Side-chain replacements in a minibinder against a capsid protein

The target is a capsid protein, with the sequence: MGVSEPGDTRPFTHADVKNKPLVIKMLNYEEEITRSDVGRTLYATKLNRPLVSLTVEHTLNRLTLTHFGFDTSDESVEMYRTIFRNYYTSPTEYDAEVLNAVHYMRGNKCVYYTEQPLQIGDAIPDCPLFMINGTEITSLYDEIKRGGAKRTIIAAFSLS

The starting binder has 64 residues: MSLKDVVERIEIKDDPDDDRYVIVTLYFKNGEIVKGRFPKDNPDLMKMFRDFAGDGDIDVDDDD

Co-folded model of the target and the binder:
Amino acid sequence: MGVSEPGDTRPFTHADVKNKPLVIKMLNYEEEITRSDVGRTLYATKLNRPLVSLTVEHTLNRLTLTHFGFDTSDESVEMYRTIFRNYYTSPTEYDAEVLNAVHYMRGNKCVYYTEQPLQIGDAIPDCPLFMINGTEITSLYDEIKRGGAKRTIIAAFSLS
Amino acid sequence: MSLKDVVERIEIKDDPDDDRYVIVTLYFKNGEIVKGRFPKDNPDLMKMFRDFAGDGDIDVDDDD
Repeated sequence: MGVSEPGDTRPFTHADVKNKPLVIKMLNYEEEITRSDVGRTLYATKLNRPLVSLTVEHTLNRLTLTHFGFDTSDESVEMYRTIFRNYYTSPTEYDAEVLNAVHYMRGNKCVYYTEQPLQIGDAIPDCPLFMINGTEITSLYDEIKRGGAKRTIIAAFSLS
Repeated sequence: MSLKDVVERIEIKDDPDDDRYVIVTLYFKNGEIVKGRFPKDNPDLMKMFRDFAGDGDIDVDDDD
């Protein structure tokens, strides 16, 4: 049995994460395959376990890495996935094109089981909020302070 | 984009534990292998798998 993977793929590295044109192309490609028959098929699986969505996300990540000539090692997948984490931790370091590409991927990229979930009583982390018109960034904490209420209800839903 | 763009072959068998489902193994061109349970009562999904299987085993009679 011969080696099935070509020997000319390369790892996805920190330098690739910083390559804005590449990152935008990869995120747009992954959105395309996620919304295609490929993504619809993968997400239609009915497995009785909590990690099904994460497994599908990793498969889509690997398909994307392959399309751009990268290997599909766990290290490459985790490096590629840092793009979503950077979106949350450092939004002001991204221009609107990158933020928009990340936004379209978010619906399929809830990284549910790679982080500890929040529990009742935990401090809610701050996060960037992108105005609907796309020109202004604010934050969850700033919007809560602006409201001035004793209690705040946060509702998250899709406009589509 | 279709399954044929990224998948080289599939294997389909009945789920031995639950007859409402099939077990489908997807062999991706990049070497990824994904096995999943898929509901038989989703006709669009079942047609997609049959169309992928292609030339020798088409349920064309059901479509006509």

Every structure described here, and every gain, loss or tie, is a computed estimate rather than a measurement.

Trial 1. With the starting design as the parent, F28Y, G36S and P39I together are disfavored by the calculation. In the parent, Phe28 on the binder's second strand rests against target Leu42, Thr59 and Leu63, while Gly36 and Pro39 on the third strand only graze the target. The variant cannot be placed reliably. A hydroxyl may suit that largely nonpolar patch poorly, but any of the replacements could be responsible.

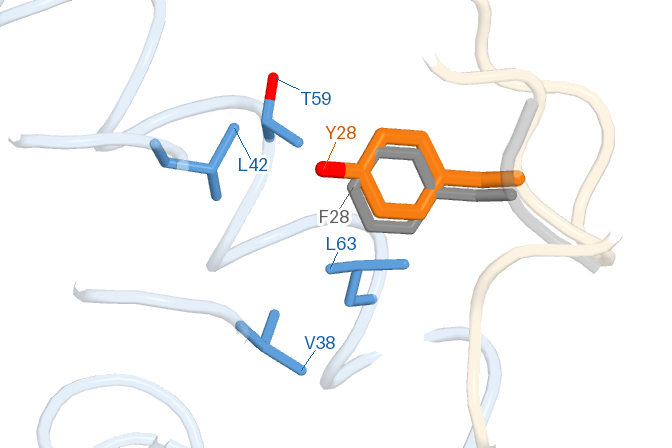
F28Y is shown near Val38, Leu42, Thr59 and Leu63, with the old side chain gray, the new one orange and the target's residues blue. Here and below, any dashes link polar atoms that lie close in one sampled model; a bond that most other predictions lack is treated as absent in the text.

Trial 2. N30Q makes the binder much less likely to bind, by the model. Asn30, in a binder loop, lies against target Thr66 and hydrogen-bonds to it. Glutamine offers the same amide one carbon farther out, yet no dependable complex emerges, suggesting that reach matters here.

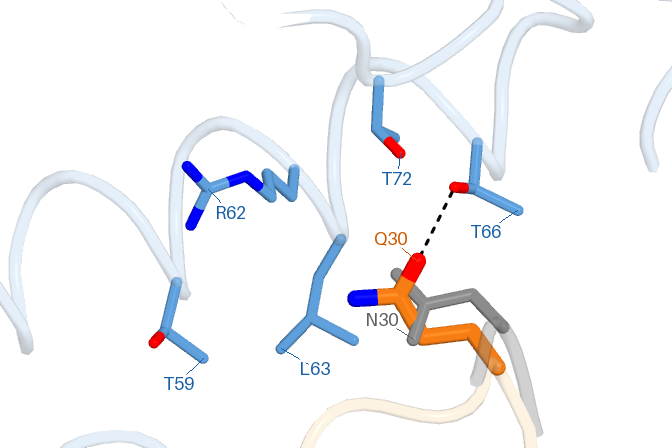
N30Q is shown with target Thr59, Arg62, Leu63, Thr66 and Thr72.

Trial 3. F38M with F49Y scores about level with the parent, which stays. On the third strand, binder Phe38 covers target Thr41, Ala44 and Thr45; methionine retains only Thr45. In the binder's helix, position 49 loses its contact with Thr41. Binder Met48 also leaves target Asp37, and binder Arg37 loses its backbone hydrogen bonds to Thr45 and Lys46. New salt bridges, from binder Asp44 to target Arg40 and binder Lys47 to target Asp37, may offset these losses.

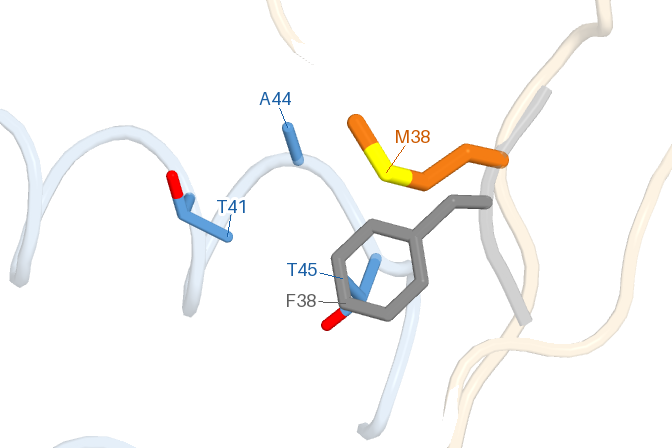
F38M is shown with target Thr41, Ala44 and Thr45.

Trial 4. L3W is computed to be unfavorable. Leu3, in the binder's N-terminal loop, nestles against Val38 and Thr41 on a target helix. With tryptophan the binder's placement becomes uncertain; the broad, rigid indole may fit less well than a compact aliphatic group.

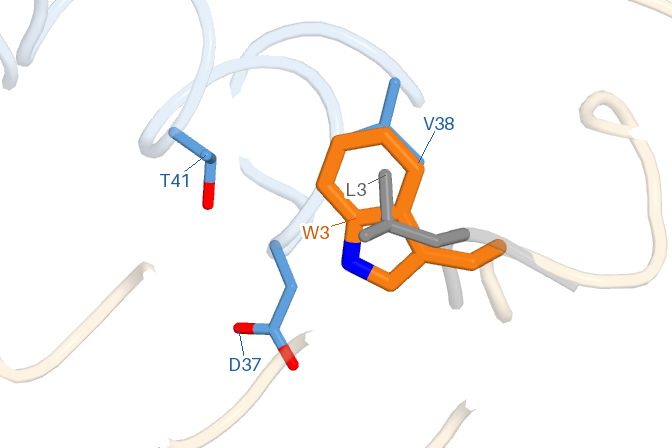
L3W is shown with target Asp37, Val38 and Thr41.

Trial 5. L3Y scores below the parent. This ring is smaller than tryptophan's, but again no trustworthy arrangement is found. The surface at target Val38 and Thr41 seems to call for leucine's shape as well as its hydrophobicity.

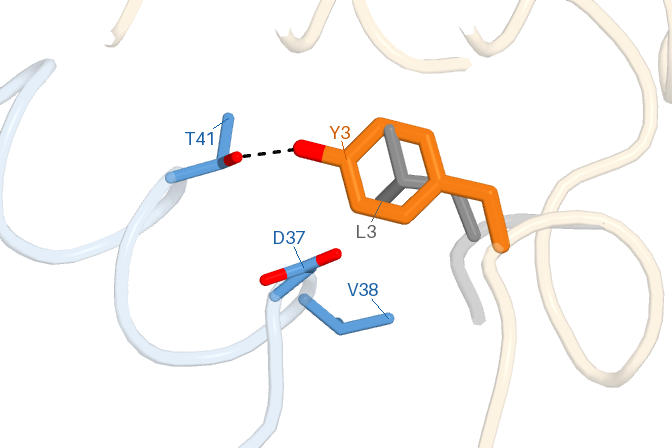
L3Y is shown with target Asp37, Val38 and Thr41.

Trial 6. The calculation disfavors L26V with R37T. Binder Leu26, on the second strand, only brushes target Thr41 and Leu42. Binder Arg37, on the third, lies along Lys46 and hydrogen-bonds through its backbone to Thr45 and Lys46. Both replacements shorten the side chain and branch it next to the backbone, but without a reliable model of the complex, the cause remains open.

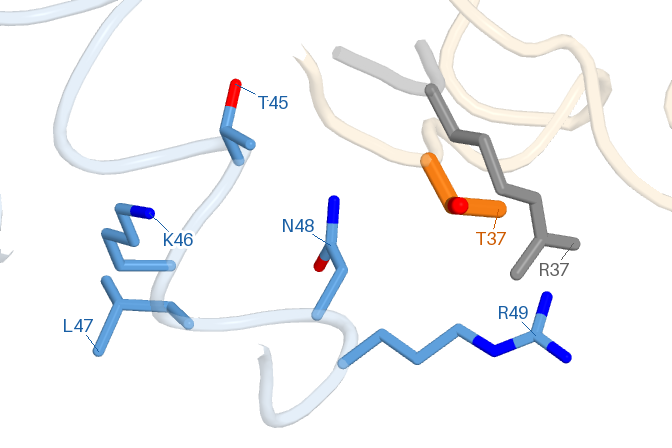
R37T is shown with target Thr45, Lys46, Leu47, Asn48 and Arg49.

Trial 7. L3E scores far below the parent. The leucine that meets target Val38 and Thr41 becomes a carboxylate, and the binder finds no clear position. A charge beside a nonpolar surface, and near target Asp37, plausibly costs even more than an aromatic ring does.

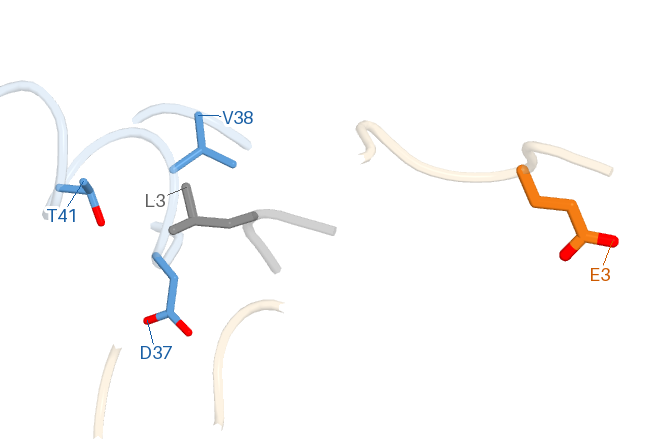
L3E, laid onto the parent's pose, is shown with target Asp37, Val38 and Thr41.

Trial 8. With V34H, the binder is less likely to bind, by the model. Val34 sits on the third strand against target Thr59. The histidine variant has no settled placement, perhaps because a larger, polar ring suits this spot less than a small, strand-favoring valine.

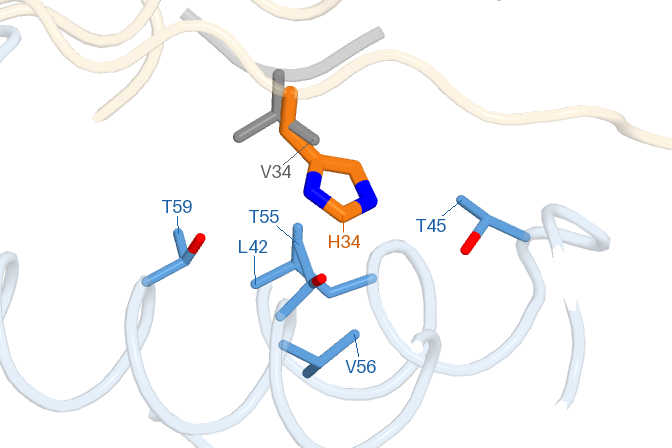
V34H is shown with target Leu42, Thr45, Thr55, Val56 and Thr59.

Trial 9. F38Y with D44E is strongly favored by the calculation and becomes the parent. Binder Tyr38 keeps phenylalanine's contacts with target Thr41, Ala44 and Thr45 and adds a hydrogen bond to the backbone of Thr41. In the binder's helix, Asp44 has no consistent partner, whereas the longer Glu44 just reaches target Arg40. The new hydrogen bond is an attractive explanation, since it adds polar anchoring while preserving the ring, but the replacements are not tested separately.

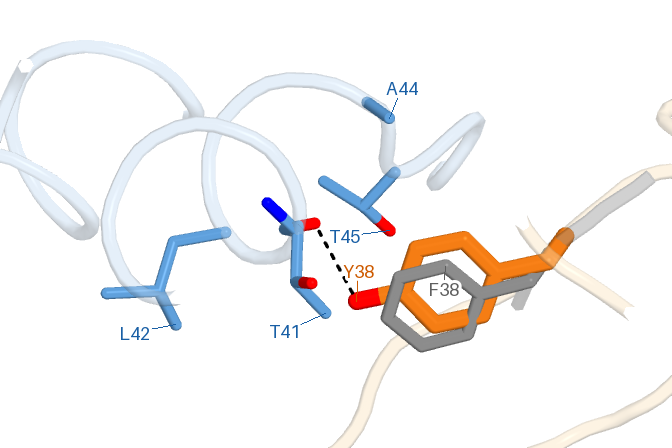
F38Y is shown with target Thr41, Leu42, Ala44 and Thr45.

Trial 10. F28M is computed to be very unfavorable. In this parent, binder Phe28 leans on target Thr59 and Leu63. Methionine is also hydrophobic, but it is flexible and lacks a flat face, and the complex is no longer reliably modelled. Together with the earlier variant containing Tyr28, this suggests a preference for a plain phenyl ring.

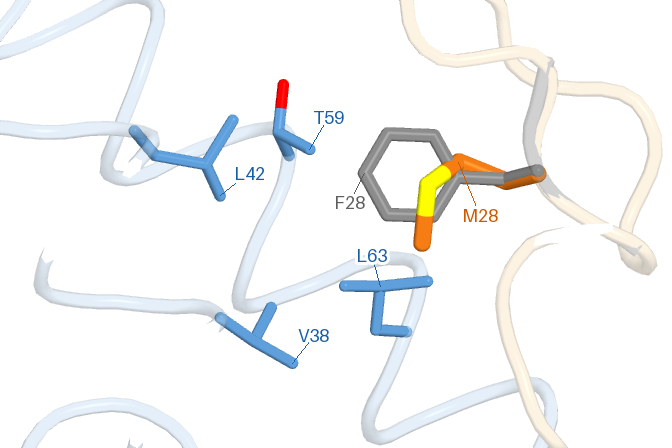
F28M, laid onto the parent's pose, is shown with target Val38, Leu42, Thr59 and Leu63.

Trial 11. E44D with M48F leaves the binder far less likely to bind, by the model. Both sit in the binder's helix, where Glu44 skims target Arg40 and Met48 rests on target Asp37. The variant's placement is uncertain. A stiff ring at 48 may crowd the interface, or the shorter acid may give back part of the earlier gain; this trial cannot distinguish them.

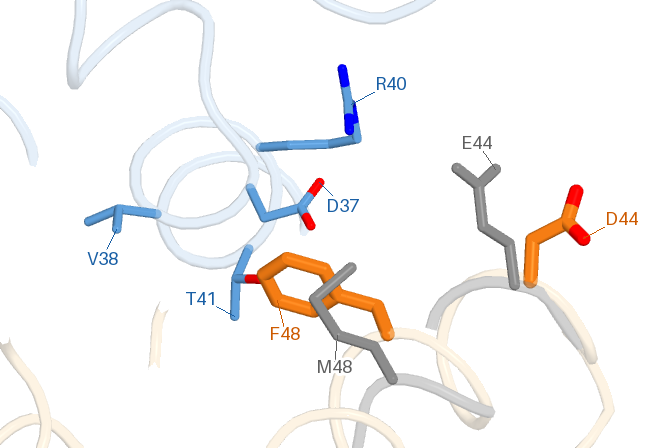
M48F and E44D, laid onto the parent's pose, are shown with target Asp37, Val38, Arg40 and Thr41.

Trial 12. E32M scores above the parent and is carried forward. On the third strand, binder Glu32 forms a salt bridge with target Arg62. Methionine gives up that bridge, stays against Arg62, and extends to Thr59 and Leu63. Covering this partly nonpolar surface appears to be worth more than an ion pair that must compete with water.

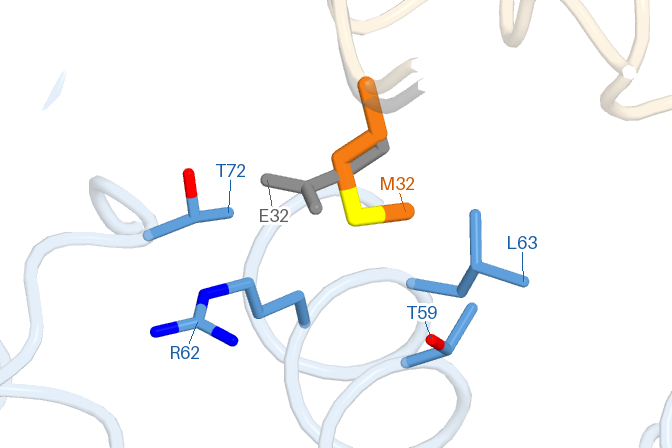
E32M is shown with target Thr59, Arg62, Leu63 and Thr72.

Trial 13. K35E, R37E and L45V together are disfavored by the calculation. On the binder's third strand, position 35 loses a faint contact with target Leu47. Glu37 keeps the bonds made by its own backbone and gains a salt bridge with target Lys46, but loses arginine's additional hydrogen bond to the Lys46 backbone. In the binder's helix, position 45 grazes target Ala44 as before. Again, counting on a salt bridge would mislead, although no single replacement can be blamed.

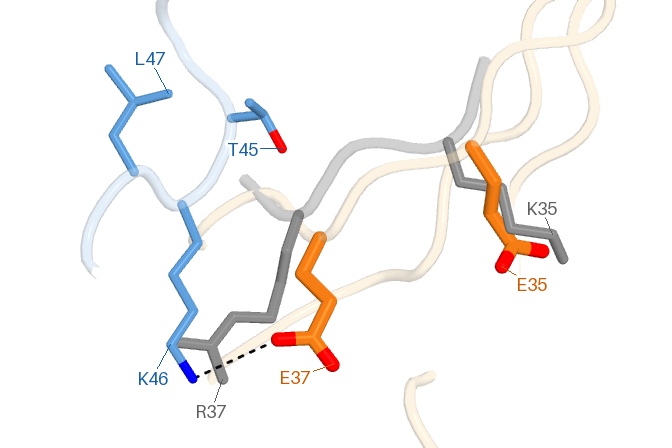
R37E and K35E are shown with target Thr45, Lys46 and Leu47.

Trial 14. M1S with R37D is computed to be unfavorable. At the binder's N-terminus, Met1 spreads across target Tyr29, Ile33, Ser36 and Val38; serine trades all this for a backbone hydrogen bond to Ser36. Binder Asp37 keeps its backbone pairing but, like glutamate, lacks the extra bond to the Lys46 backbone. Either loss could contribute.

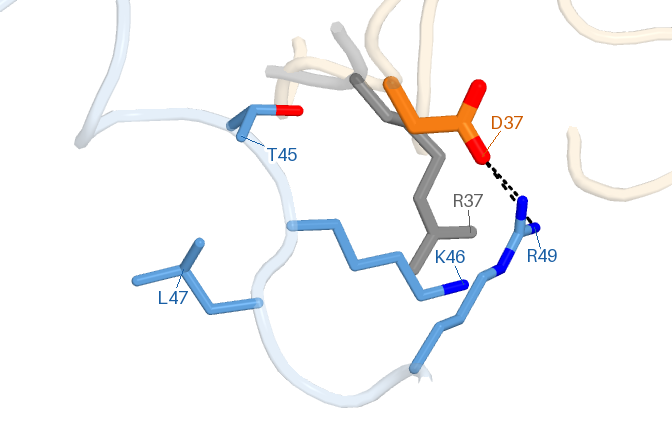
R37D is shown with target Thr45, Lys46, Leu47 and Arg49.

Trial 15. The combination of L3H, V6I and R37Q scores far below the parent. In the binder's N-terminal loop, His3 loses target Thr41 and scarcely meets Val38, while Ile6 moves from Val38 to Ile33 and Leu63. Binder Gln37 retains its backbone pairing, drops the extra hydrogen bond and lies against Leu47 instead of Lys46. Elsewhere, binder Met1 picks up target Glu32, binder Phe28 picks up Val38, and binder Asp51 approaches the like-charged target Asp37. This suggests a shifted interface, with repulsion possibly adding to the cost.

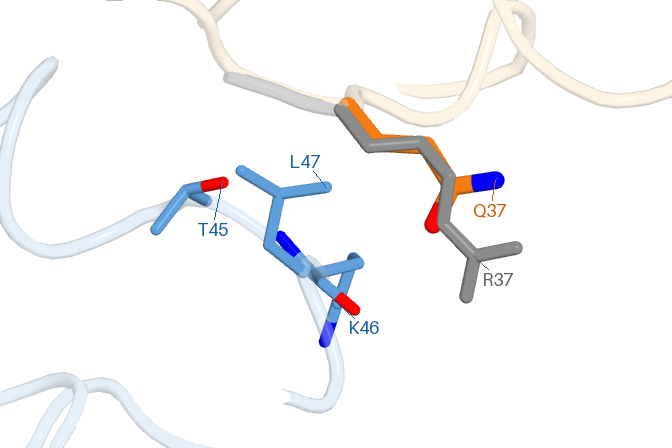
R37Q is shown with target Thr45, Lys46 and Leu47.

Trial 16. S2K, L45V and M48I together are favored by the calculation, and all are kept. In the N-terminal loop, binder Ser2 makes only glancing contact with target Asp37 and Val38, whereas Lys2 forms a salt bridge with Asp37. Binder Val45 still grazes Ala44, and Ile48 stays on target Asp37 but lets go of Thr41, as does binder Leu3. The salt bridge, added without sacrificing a substantial contact at position 2, may outweigh these losses, but its effect is not isolated.

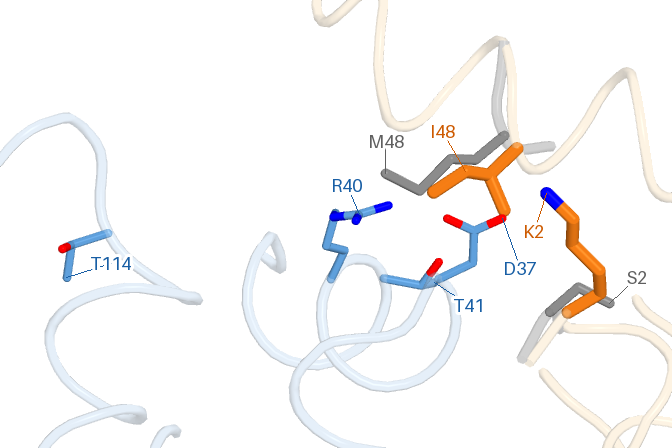
M48I and S2K are shown with target Asp37, Arg40, Thr41 and Thr114.

The best design overall carries S2K, E32M, F38Y, D44E, L45V and M48I. It scores far above the start, and its interface is predicted with confidence. Its sequence is: MKLKDVVERIEIKDDPDDDRYVIVTLYFKNGMIVKGRYPKDNPEVMKIFRDFAGDGDIDVDDDD

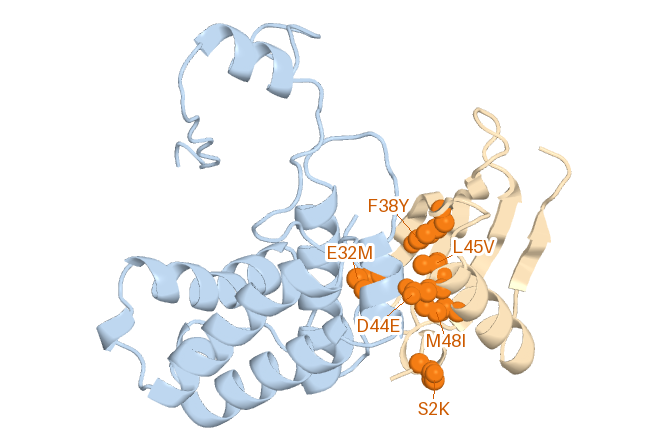
The whole final complex is shown with the target pale blue, the binder pale orange and the side chains that differ from the start as orange spheres.

For this target, the predictions favor nonpolar cover on its helices, held by well-placed polar contacts. Binder Met1, Leu3 and Val6 gather around target Val38, and Phe28 and Met32 cover Thr59 and Leu63, with Val34 worth keeping nearby. Position 30 wants the short amide of asparagine for Thr66. Binder Arg37 pairs with the target's Thr45–Lys46 loop, flanked by Tyr21 and Pro39 against Lys46, and Tyr38 and Phe49 supply rings against Thr41. Tyr38 with Glu44, and Lys2 with Val45 and Ile48, are supported as combinations.

The calculations argue against aromatic or acidic residues at 3, methionine at 28, a longer amide at 30 and histidine at 34. Every variant lacking Arg37 also scores lower, though always alongside other replacements. Finally, they discourage choosing a salt bridge for its own sake when a nonpolar side chain can cover more of the target.